The target, the CSON010336 protein of Culicoides sonorensis: MPSDLEIEEIHNLLSRHRIQIGKDIEAHLLGLLVKKNVLTLDDEEFVSNGLTIDDKCNRLIEIISKNGYDKFQEFCYSIESEFTKLITDLINDGLNCSKLN

The starting binder, a nanobody: QVQLQESGGGLVQAGGSLRLSCAASGRTSSIISMGWFRQAPGKEREFVAAVIWRSGITYYADSVKGRFTISRDNAKNTVFLQMNSLKPEDTAVYYCAGIAFNYSAGSGPFKMYWGKGTQVTVSS

A model of the two together, with the target as the first chain:
Amino acid sequence: MPSDLEIEEIHNLLSRHRIQIGKDIEAHLLGLLVKKNVLTLDDEEFVSNGLTIDDKCNRLIEIISKNGYDKFQEFCYSIESEFTKLITDLINDGLNCSKLN
Amino acid sequence: QVQLQESGGGLVQAGGSLRLSCAASGRTSSIISMGWFRQAPGKEREFVAAVIWRSGITYYADSVKGRFTISRDNAKNTVFLQMNSLKPEDTAVYYCAGIAFNYSAGSGPFKMYWGKGTQVTVSS
């Protein structure tokens, strides 16, 4: 079971990037995450049923963060090829430095 | 923990080429990116190039685009920097950097590891 601190750390990082996550959800992020087994079909339905893009972002962030570092790592690896702005932003923010362009 | 060891630095005339290597050891399965930074005397350390480990997507500083090529060999956990058309202003200590997932709560989800550096000197 992930610790509360571990969950909070991932949640805060992802929440700082909700605007980009929202854009990526509109593009096809959820379908990719199901294809990569990061989300189940039930997870995808739950996120998609959010009433606003912000609600969808919140639902996705909760699913990724609640399962700790292992799920976060799966998420990051799954988005490397198709969502390069998001992965770069997450790495730079998570290191507290802007080293990747 | 990840350890990084650079090699391939040296002295070369302007217009010449060098190839740097950096081998990673330790917890290499957690690497998400590797790359190169450089630091010239009296200047701040600056980004040179990076590769996203699994996808192979590359990034370059504007000052080296078209002249330097970053590549990696996932099986050997090694990143390379091919430096062509070298200029005296490329003279610096070149540092390998690795970015890995950090599983220690409270210190961030990523950690950066540094090599000891390798000197590159480009004479005119």
């Amino acid at each position: 079971m992930p610790s509360d601190l571990e969950i909070e750390e991932i949640h805060n990082l992802l929440s700082r990037h909700r605007i980009q996550i929202g854009k990526d959800i509109e593009a096809h992020l959820l379908g990719l995450l199901v294809k990569k087994n990061v989300l189940t079909l039930d997870d995808e339905e739950f996120v998609s049923n959010g009433l606003t893009i912000d609600d969808k972002c919140n639902r996705l962030i909760e699913i990724i963060s609640k399962n700790g570092y292992d799920k976060f790592q799966e998420f990051c690896y799954s988005i490397e090829s198709e969502f390069t702005k998001l992965i770069t932003d997450l790495i730079n923010d998570g290191l507290n430095c802007s080293k990747l362009n | 923990q990840v350890q990084l060891q650079e090699s391939g630095g040296g002295l070369v005339q302007a217009g010449g080429s060098l190839r740097l290597s950096c081998a990673a050891s330790g917890r290499t399965s957690s690497i998400i990116s590797m790359g190169w930074f450089r630091q010239a005397p009296g200047k701040e350390r600056e980004f040179v190039a990076a590769v996203i480990w699994r996808s192979g997507i590359t990034y370059y500083a504007d000052s080296v685009k078209g002249r330097f090529t970053i590549s990696r060999d996932n099986a050997k956990n090694t990143v390379f920097l091919q430096m062509n058309s070298l200029k005296p202003e490329d003279t610096a200590v070149y540092y390998c950097a690795g970015i890995a997932f950090n599983y220690s709560a409270g210190s961030g989800p990523f950690k950066m590891y540094w090599g000891k550096g390798t000197q590159v000197t480009v004479s005119s």

The site is mostly helical. The binder's CDR3 loop covers a hydrophobic patch around target F72, I91, G94 and L95, and its backbone hydrogen-bonds to target E9. CDR1 and CDR2 meet the target around Y77 and E80. Numbering runs sequentially along each chain, without an antibody scheme.

Every structure and binding outcome here is computed, not measured. Each variant is built on the current lead, initially the starting nanobody.

## Variant 1: I32→L, G106→F, G108→E

Binder I32 rests against target Y77, I87 and I91, while both glycines hydrogen-bond to target E9. The result is a large predicted loss. F106 finds new contacts, but neither former glycine keeps its E9 bond, suggesting that this turn accommodates large side chains poorly.

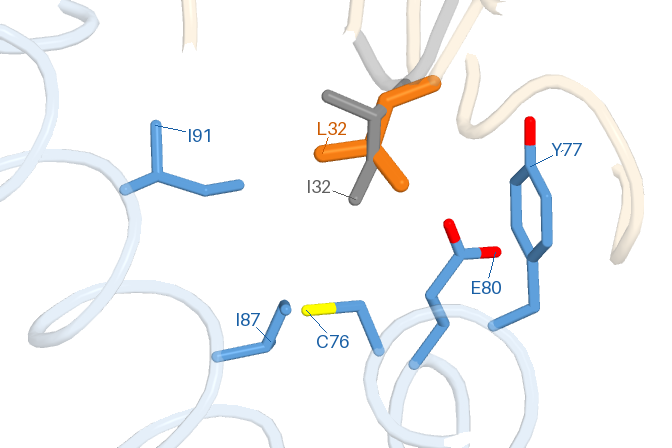
I32→L near target Y77, I87 and I91, with the old side chain gray, the new one orange and target residues blue. Only one of the repeated predictions is pictured each time, with dashes for its possible hydrogen bonds; the text counts only contacts that most of the models share.

## Variant 2: I99→L, P109→K, F110→N

All three original residues touch the hydrophobic patch, with F110 spanning target F72, I91, G94 and L95. This variant underperforms badly in silico. No reliable binding arrangement emerges, plausibly because lysine and asparagine are costly to bury against nonpolar surface.

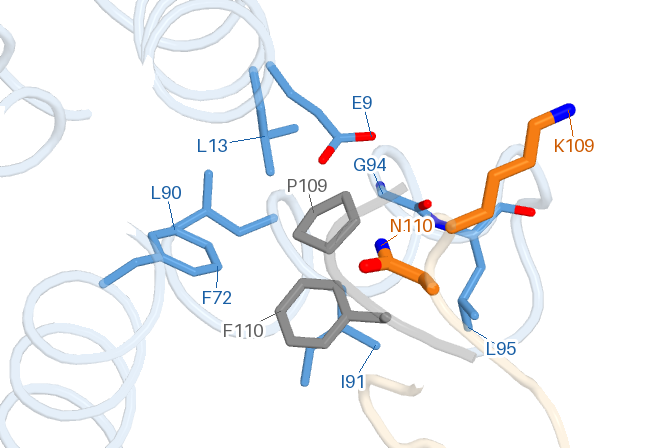
F110→N and P109→K, overlaid on the earlier pose, near target F72, I91 and L95.

## Variant 3: F101→L, S104→H, G106→N

Binder F101 contacts target F72, Q73, C76 and Y77; S104 grazes target Y69, and G106 bonds to E9. The predicted effect is strongly negative. N106 keeps the backbone bond, but L101 loses C76 and Y77. Reduced packing may contribute, though its share cannot be isolated.

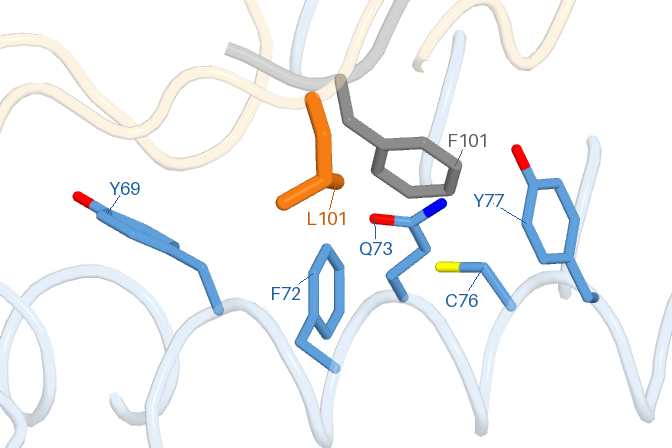
F101→L among target F72, Q73, C76 and Y77.

## Variant 4: S33→D, G106→N, P109→N

Binder S33 has no steady partner, G106 bonds to target E9, and P109 lies against target L13, F72 and G94. The variant comes out far behind in the prediction, and its placement is uncertain. Losing proline may remove both nonpolar contact and loop rigidity.

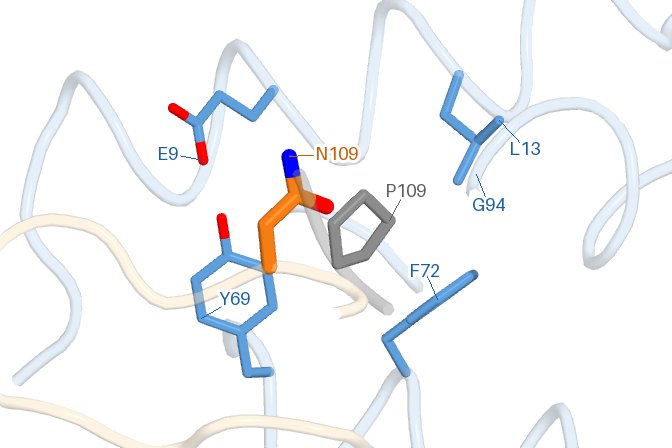
P109→N with target L13, F72 and G94.

## Variant 5: S29→L, S33→T, F110→R

The backbone of binder S29 bonds to target Y77, S33 lacks a steady contact, and F110 occupies the hydrophobic patch. This is a much poorer predicted binder. The model cannot place it convincingly, perhaps because arginine brings a charge into that patch.

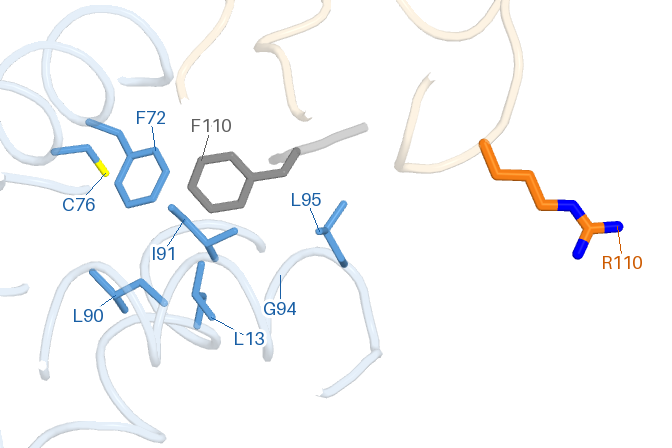
F110→R, overlaid on the earlier pose, near target F72, I91 and L95.

## Variant 6: Y103→L, A105→P, F110→Y

Binder Y103 touches target Y69 and bonds to Q73, A105 meets target L5 and E6, and F110 covers the patch. A large predicted loss follows. P105 keeps alanine's partners, but L103 has no steady contact, and Y110 trades target I91 and L95 for L13 and L90. Either disruption could be responsible.

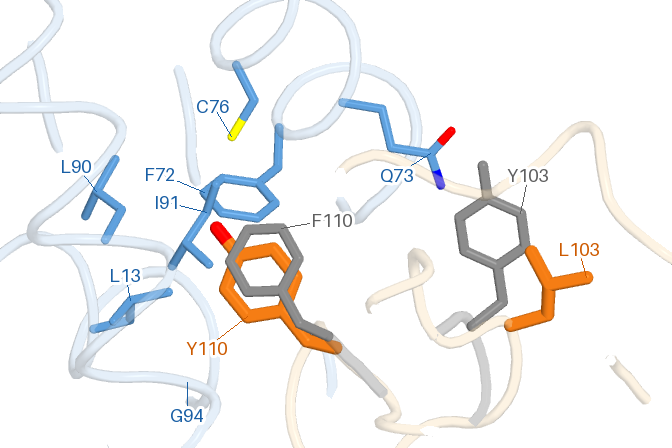
F110→Y and Y103→L near target F72, Q73 and L90.

## Variant 7: I52→A, N102→I, F110→Q

Binder I52 leans on target E80, N102 brushes target Y69, and F110 sits in the patch. The combination underperforms by a wide margin in silico. There is no trustworthy pose to inspect, but polar glutamine is probably a poor substitute for the phenyl ring.

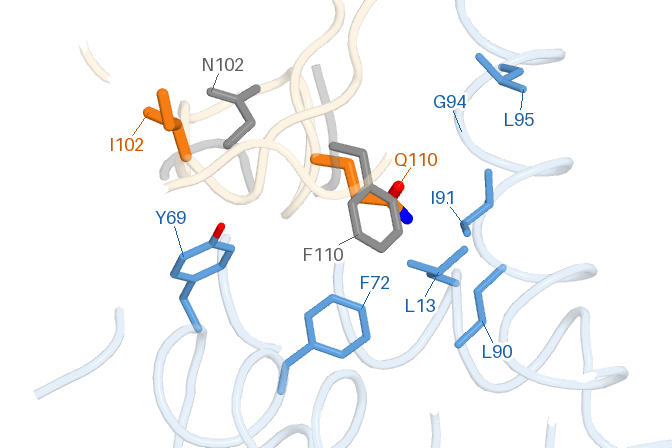
F110→Q and N102→I with target Y69, F72 and I91.

## Variant 8: F101→Y, S104→Q, P109→D

Binder F101 lies along the target helix carrying F72 and Y77, S104 skims target Y69, and P109 meets target L13, F72 and G94. The predicted effect is sharply negative, leaving the binding geometry unresolved. Aspartate may suit neither the nonpolar surface nor nearby target E9.

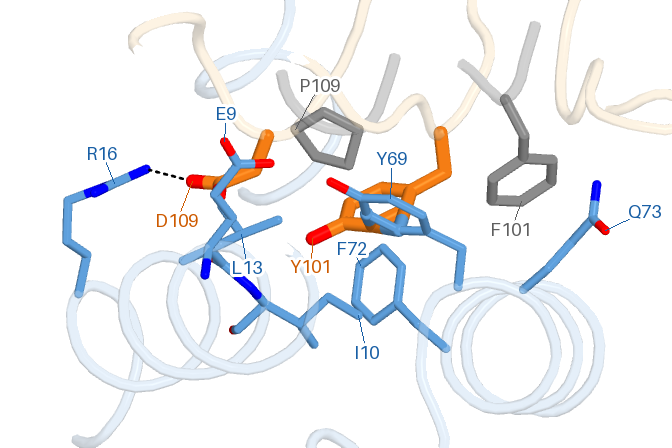
F101→Y and P109→D with target E9, L13 and F72.

## Variant 9: S55→A, F101→Y, G108→Y

Binder S55 engages target E80 and S81, F101 touches target F72, Q73, C76 and Y77, and G108 bonds to target E9. The prediction puts this variant far behind. Y101 gains a hydrogen bond to E80 but leaves F72, and positions 55 and 108 lose their backbone bonds. The new contacts apparently do not compensate.

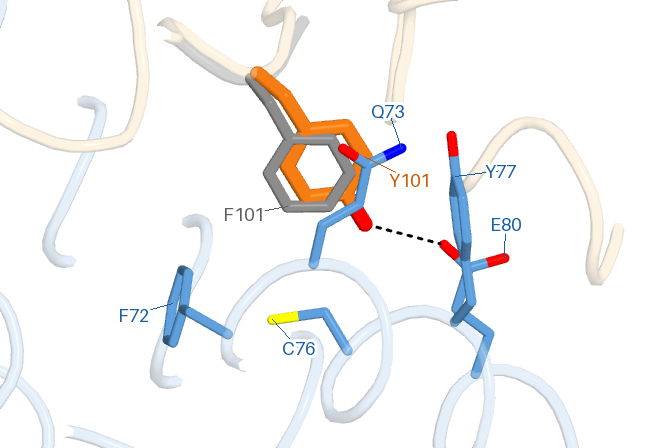
F101→Y near target F72, Y77 and E80.

## Variant 10: I57→V, A105→P, S107→Y

Binder I57 touches target S81, A105 meets target L5 and E6, and S107's backbone bonds to target E9. The variant outperforms the start in silico and becomes the current lead. V57 shifts to target T84, P105 adds target Y69, and Y107 keeps the E9 bond. Proline may steady the turn, although it also appeared in variant 6 and cannot take sole credit.

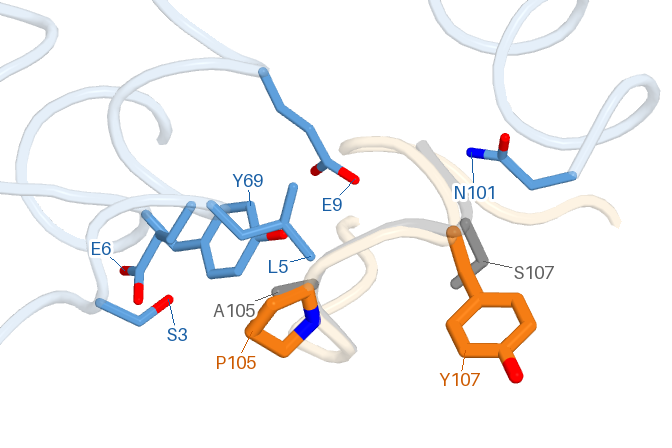
A105→P and S107→Y near target L5, E6, E9 and Y69.

## Variant 11: N102→E, Y103→G, P109→Y

Binder N102 grazes target Y69, Y103 engages target Y69 and Q73, and P109 touches target F72 and G94. Against the new lead, the predicted loss is large, and no dependable pose appears. Removing one aromatic ring while replacing proline with another may distort CDR3.

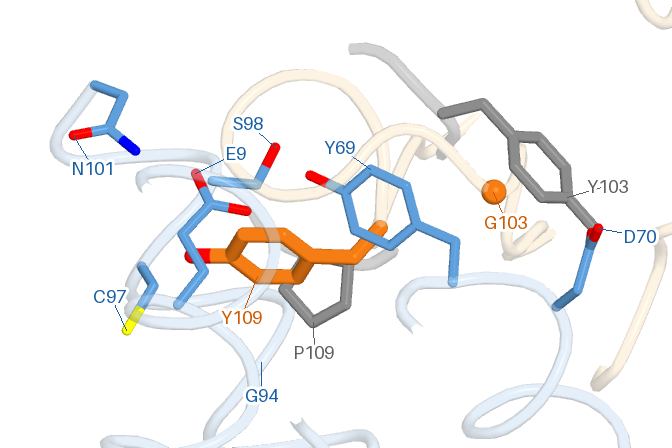
P109→Y and Y103→G, overlaid on the earlier pose, near target E9, Y69 and G94.

## Variant 12: I32→V, S104→V, K111→L

Binder I32 contacts target Y77, I87 and I91, while S104 and K111 only brush target Y69 and L95, respectively. This makes a far poorer predicted binder. L111 reaches target L100, but V32 retains only I91. Binder S29, R54 and S55 also lose backbone bonds, suggesting that CDR1 and CDR2 have loosened.

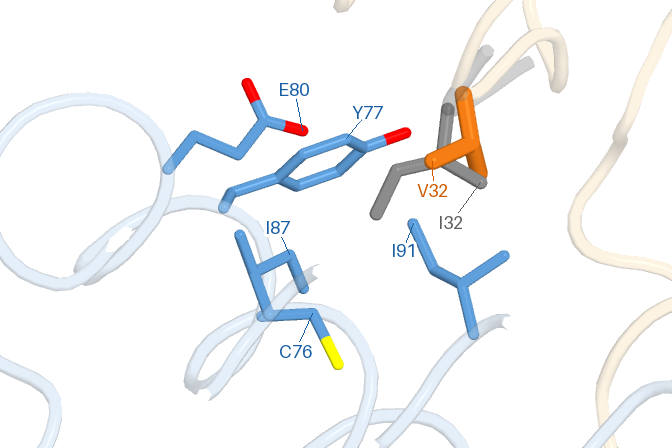
I32→V near target Y77, I87 and I91.

## Variant 13: S33→Q, I52→F, I99→V

Binder S33 has no steady contact, I52 touches target E80, and I99 meets target I91 and L95. The predicted effect is positive, so all three replacements carry forward. F52 adds target I87, V99 keeps both partners, and Q33 just reaches I91. The larger ring may fill spare room, though its contribution is not isolated.

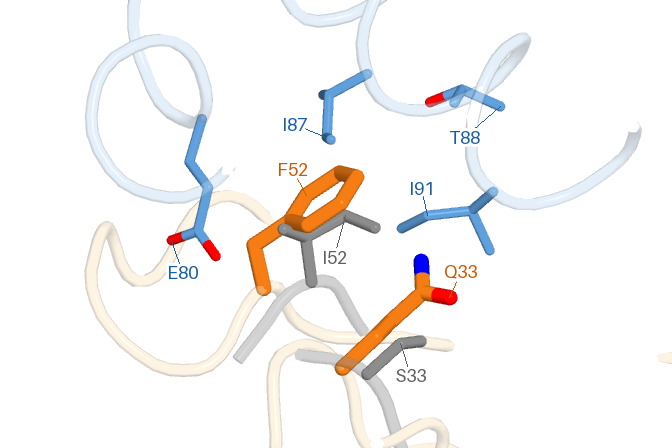
I52→F and S33→Q near target E80, I87 and I91.

## Variant 14: F101→M

Binder F101 rests on target F72, Q73, C76 and Y77. Replacing it alone yields a predicted gain, making this the current lead. M101 keeps F72 and Q73 and exchanges the others for Y69. New hydrogen bonds link binder S29, W53 and Y103 to target Q73, E80 and D70, respectively, although binder I32 loses packing. Flexible, unbranched methionine may let the loops settle in a way that leucine or a ring does not.

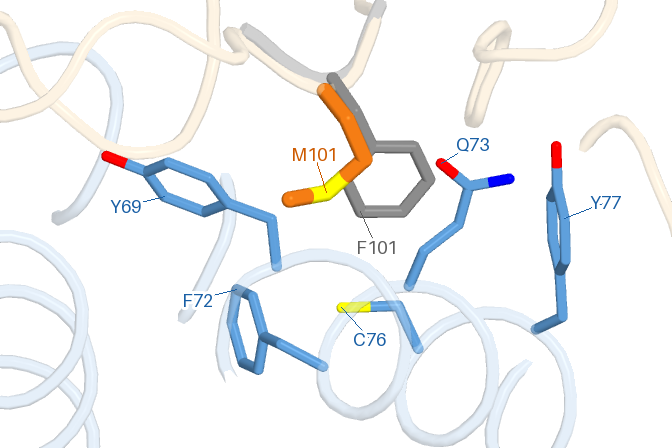
F101→M among target Y69, F72 and Q73.

## Variant 15: S29→Y, S55→N, F110→W

Binder S29 bonds to target Q73 and Y77, S55 engages target E80 and S81, and F110 fills the patch. The variant falls far behind in the prediction. W110 keeps phenylalanine's partners and bonds to the backbone of target L90, yet CDR1 and CDR2 lose backbone bonds to Y77 and E80. Added bulk at any of these positions might displace those loops.

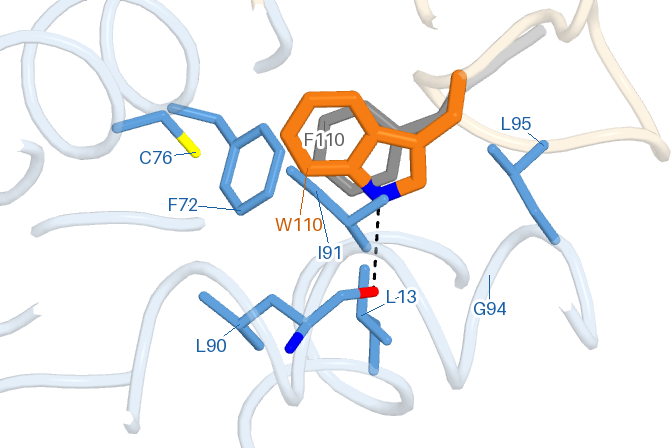
F110→W near target F72, L90, I91 and L95.

## Variant 16: F52→W, R54→L, F110→L

Binder F52 touches target E80, T84 and I87, R54 engages target Y77 and E80, and F110 spans the patch. The predicted effect is negative, though milder than the earlier losses. W52 reaches target T88 and I91, and L54 keeps arginine's contacts. L110 loses target F72, C76 and L90, suggesting that leucine has suitable chemistry but insufficient reach.

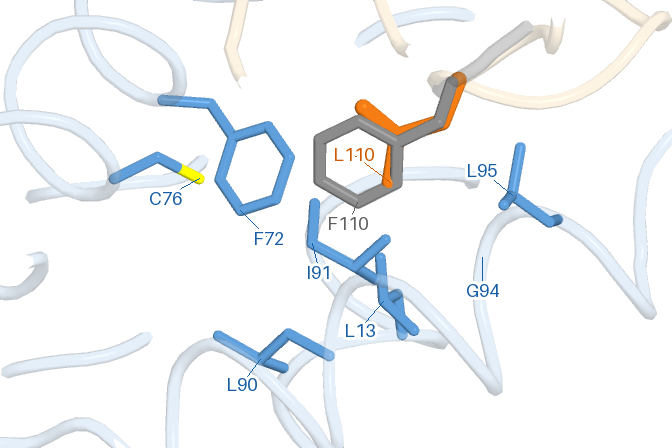
F110→L with target F72, C76, L90 and I91.

## Variant 17: R54→Y, Y103→R, Y107→H

Binder R54 contacts target Y77 and E80; Y103 engages target Y69, D70 and Q73; and Y107 meets target E9, S98 and L100. The prediction is essentially level, so the current lead stays. Y54 preserves the old contacts, R103 forms a salt bridge with D70, and H107 keeps only E9. Gains and losses may cancel.

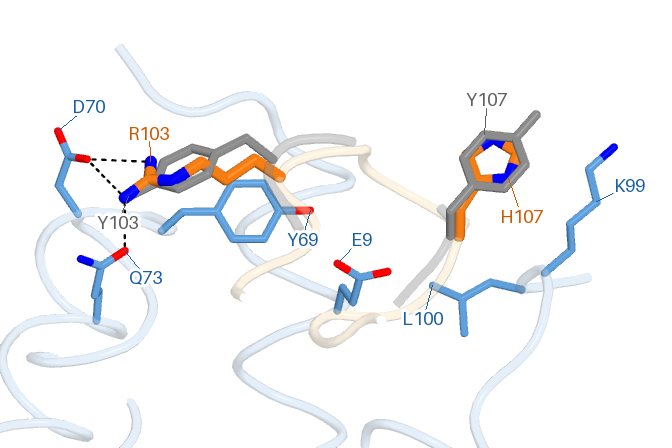
Y103→R and Y107→H near target E9, D70, Q73 and L100.

## Variant 18: P105→K, G106→K, K111→W

Binder P105 rests on target L5, E6 and Y69, G106 bonds to target E9, and K111 skims target L95. In silico, the variant underperforms heavily. K105 finds no steady partner, positions 106 and 107 lose their E9 bonds, and W111 remains peripheral. The turn's shape seems to matter more than offering positive charge to these glutamates.

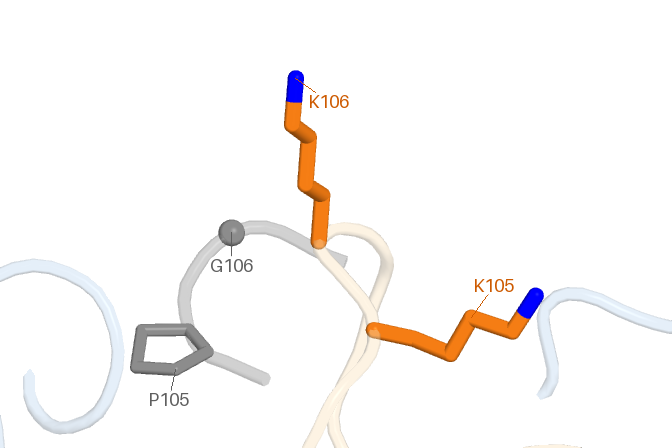
P105→K and G106→K, with the old binder overlaid on the new pose and no target residue close enough to draw.

## The final design

Variant 14 is the best overall, a far better predicted binder than the start, with a confidently modelled interface. It carries S33→Q, I52→F, I57→V, I99→V, F101→M, A105→P and S107→Y.

Its sequence: QVQLQESGGGLVQAGGSLRLSCAASGRTSSIIQMGWFRQAPGKEREFVAAVFWRSGVTYYADSVKGRFTISRDNAKNTVFLQMNSLKPEDTAVYYCAGVAMNYSPGYGPFKMYWGKGTQVTVSS

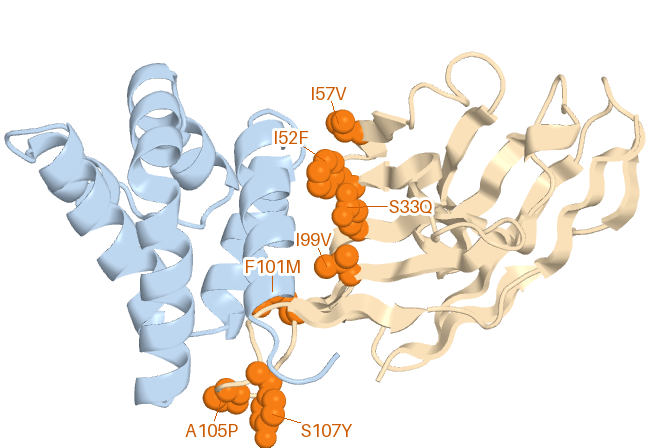
The final complex, with the target pale blue, the binder pale orange and side chains that differ from the start as orange spheres.

The predictions favor nonpolar residues over the target's hydrophobic patch, especially binder P109 and F110, supported by V99 and M112. Every variant altering 109 or 110 comes out behind, though always with other replacements present. Charged or amide side chains there look especially unsuitable.

Methionine is favored at binder 101, the only replacement tested alone. Position 103 appears to need a long side chain that can both cover target Y69 and hydrogen-bond to D70 and Q73, as tyrosine and arginine do. The favored turn has P105, G106 and G108 and presents its backbone to target E9; variants adding bulk or charge at those positions fare poorly.

In CDR1 and CDR2, the predictions favor hydrophobic I32 and F52, with small serines at 29 and 55. They argue against gaining a side-chain contact at the expense of the binder's backbone bonds to target E9, Y77 and E80.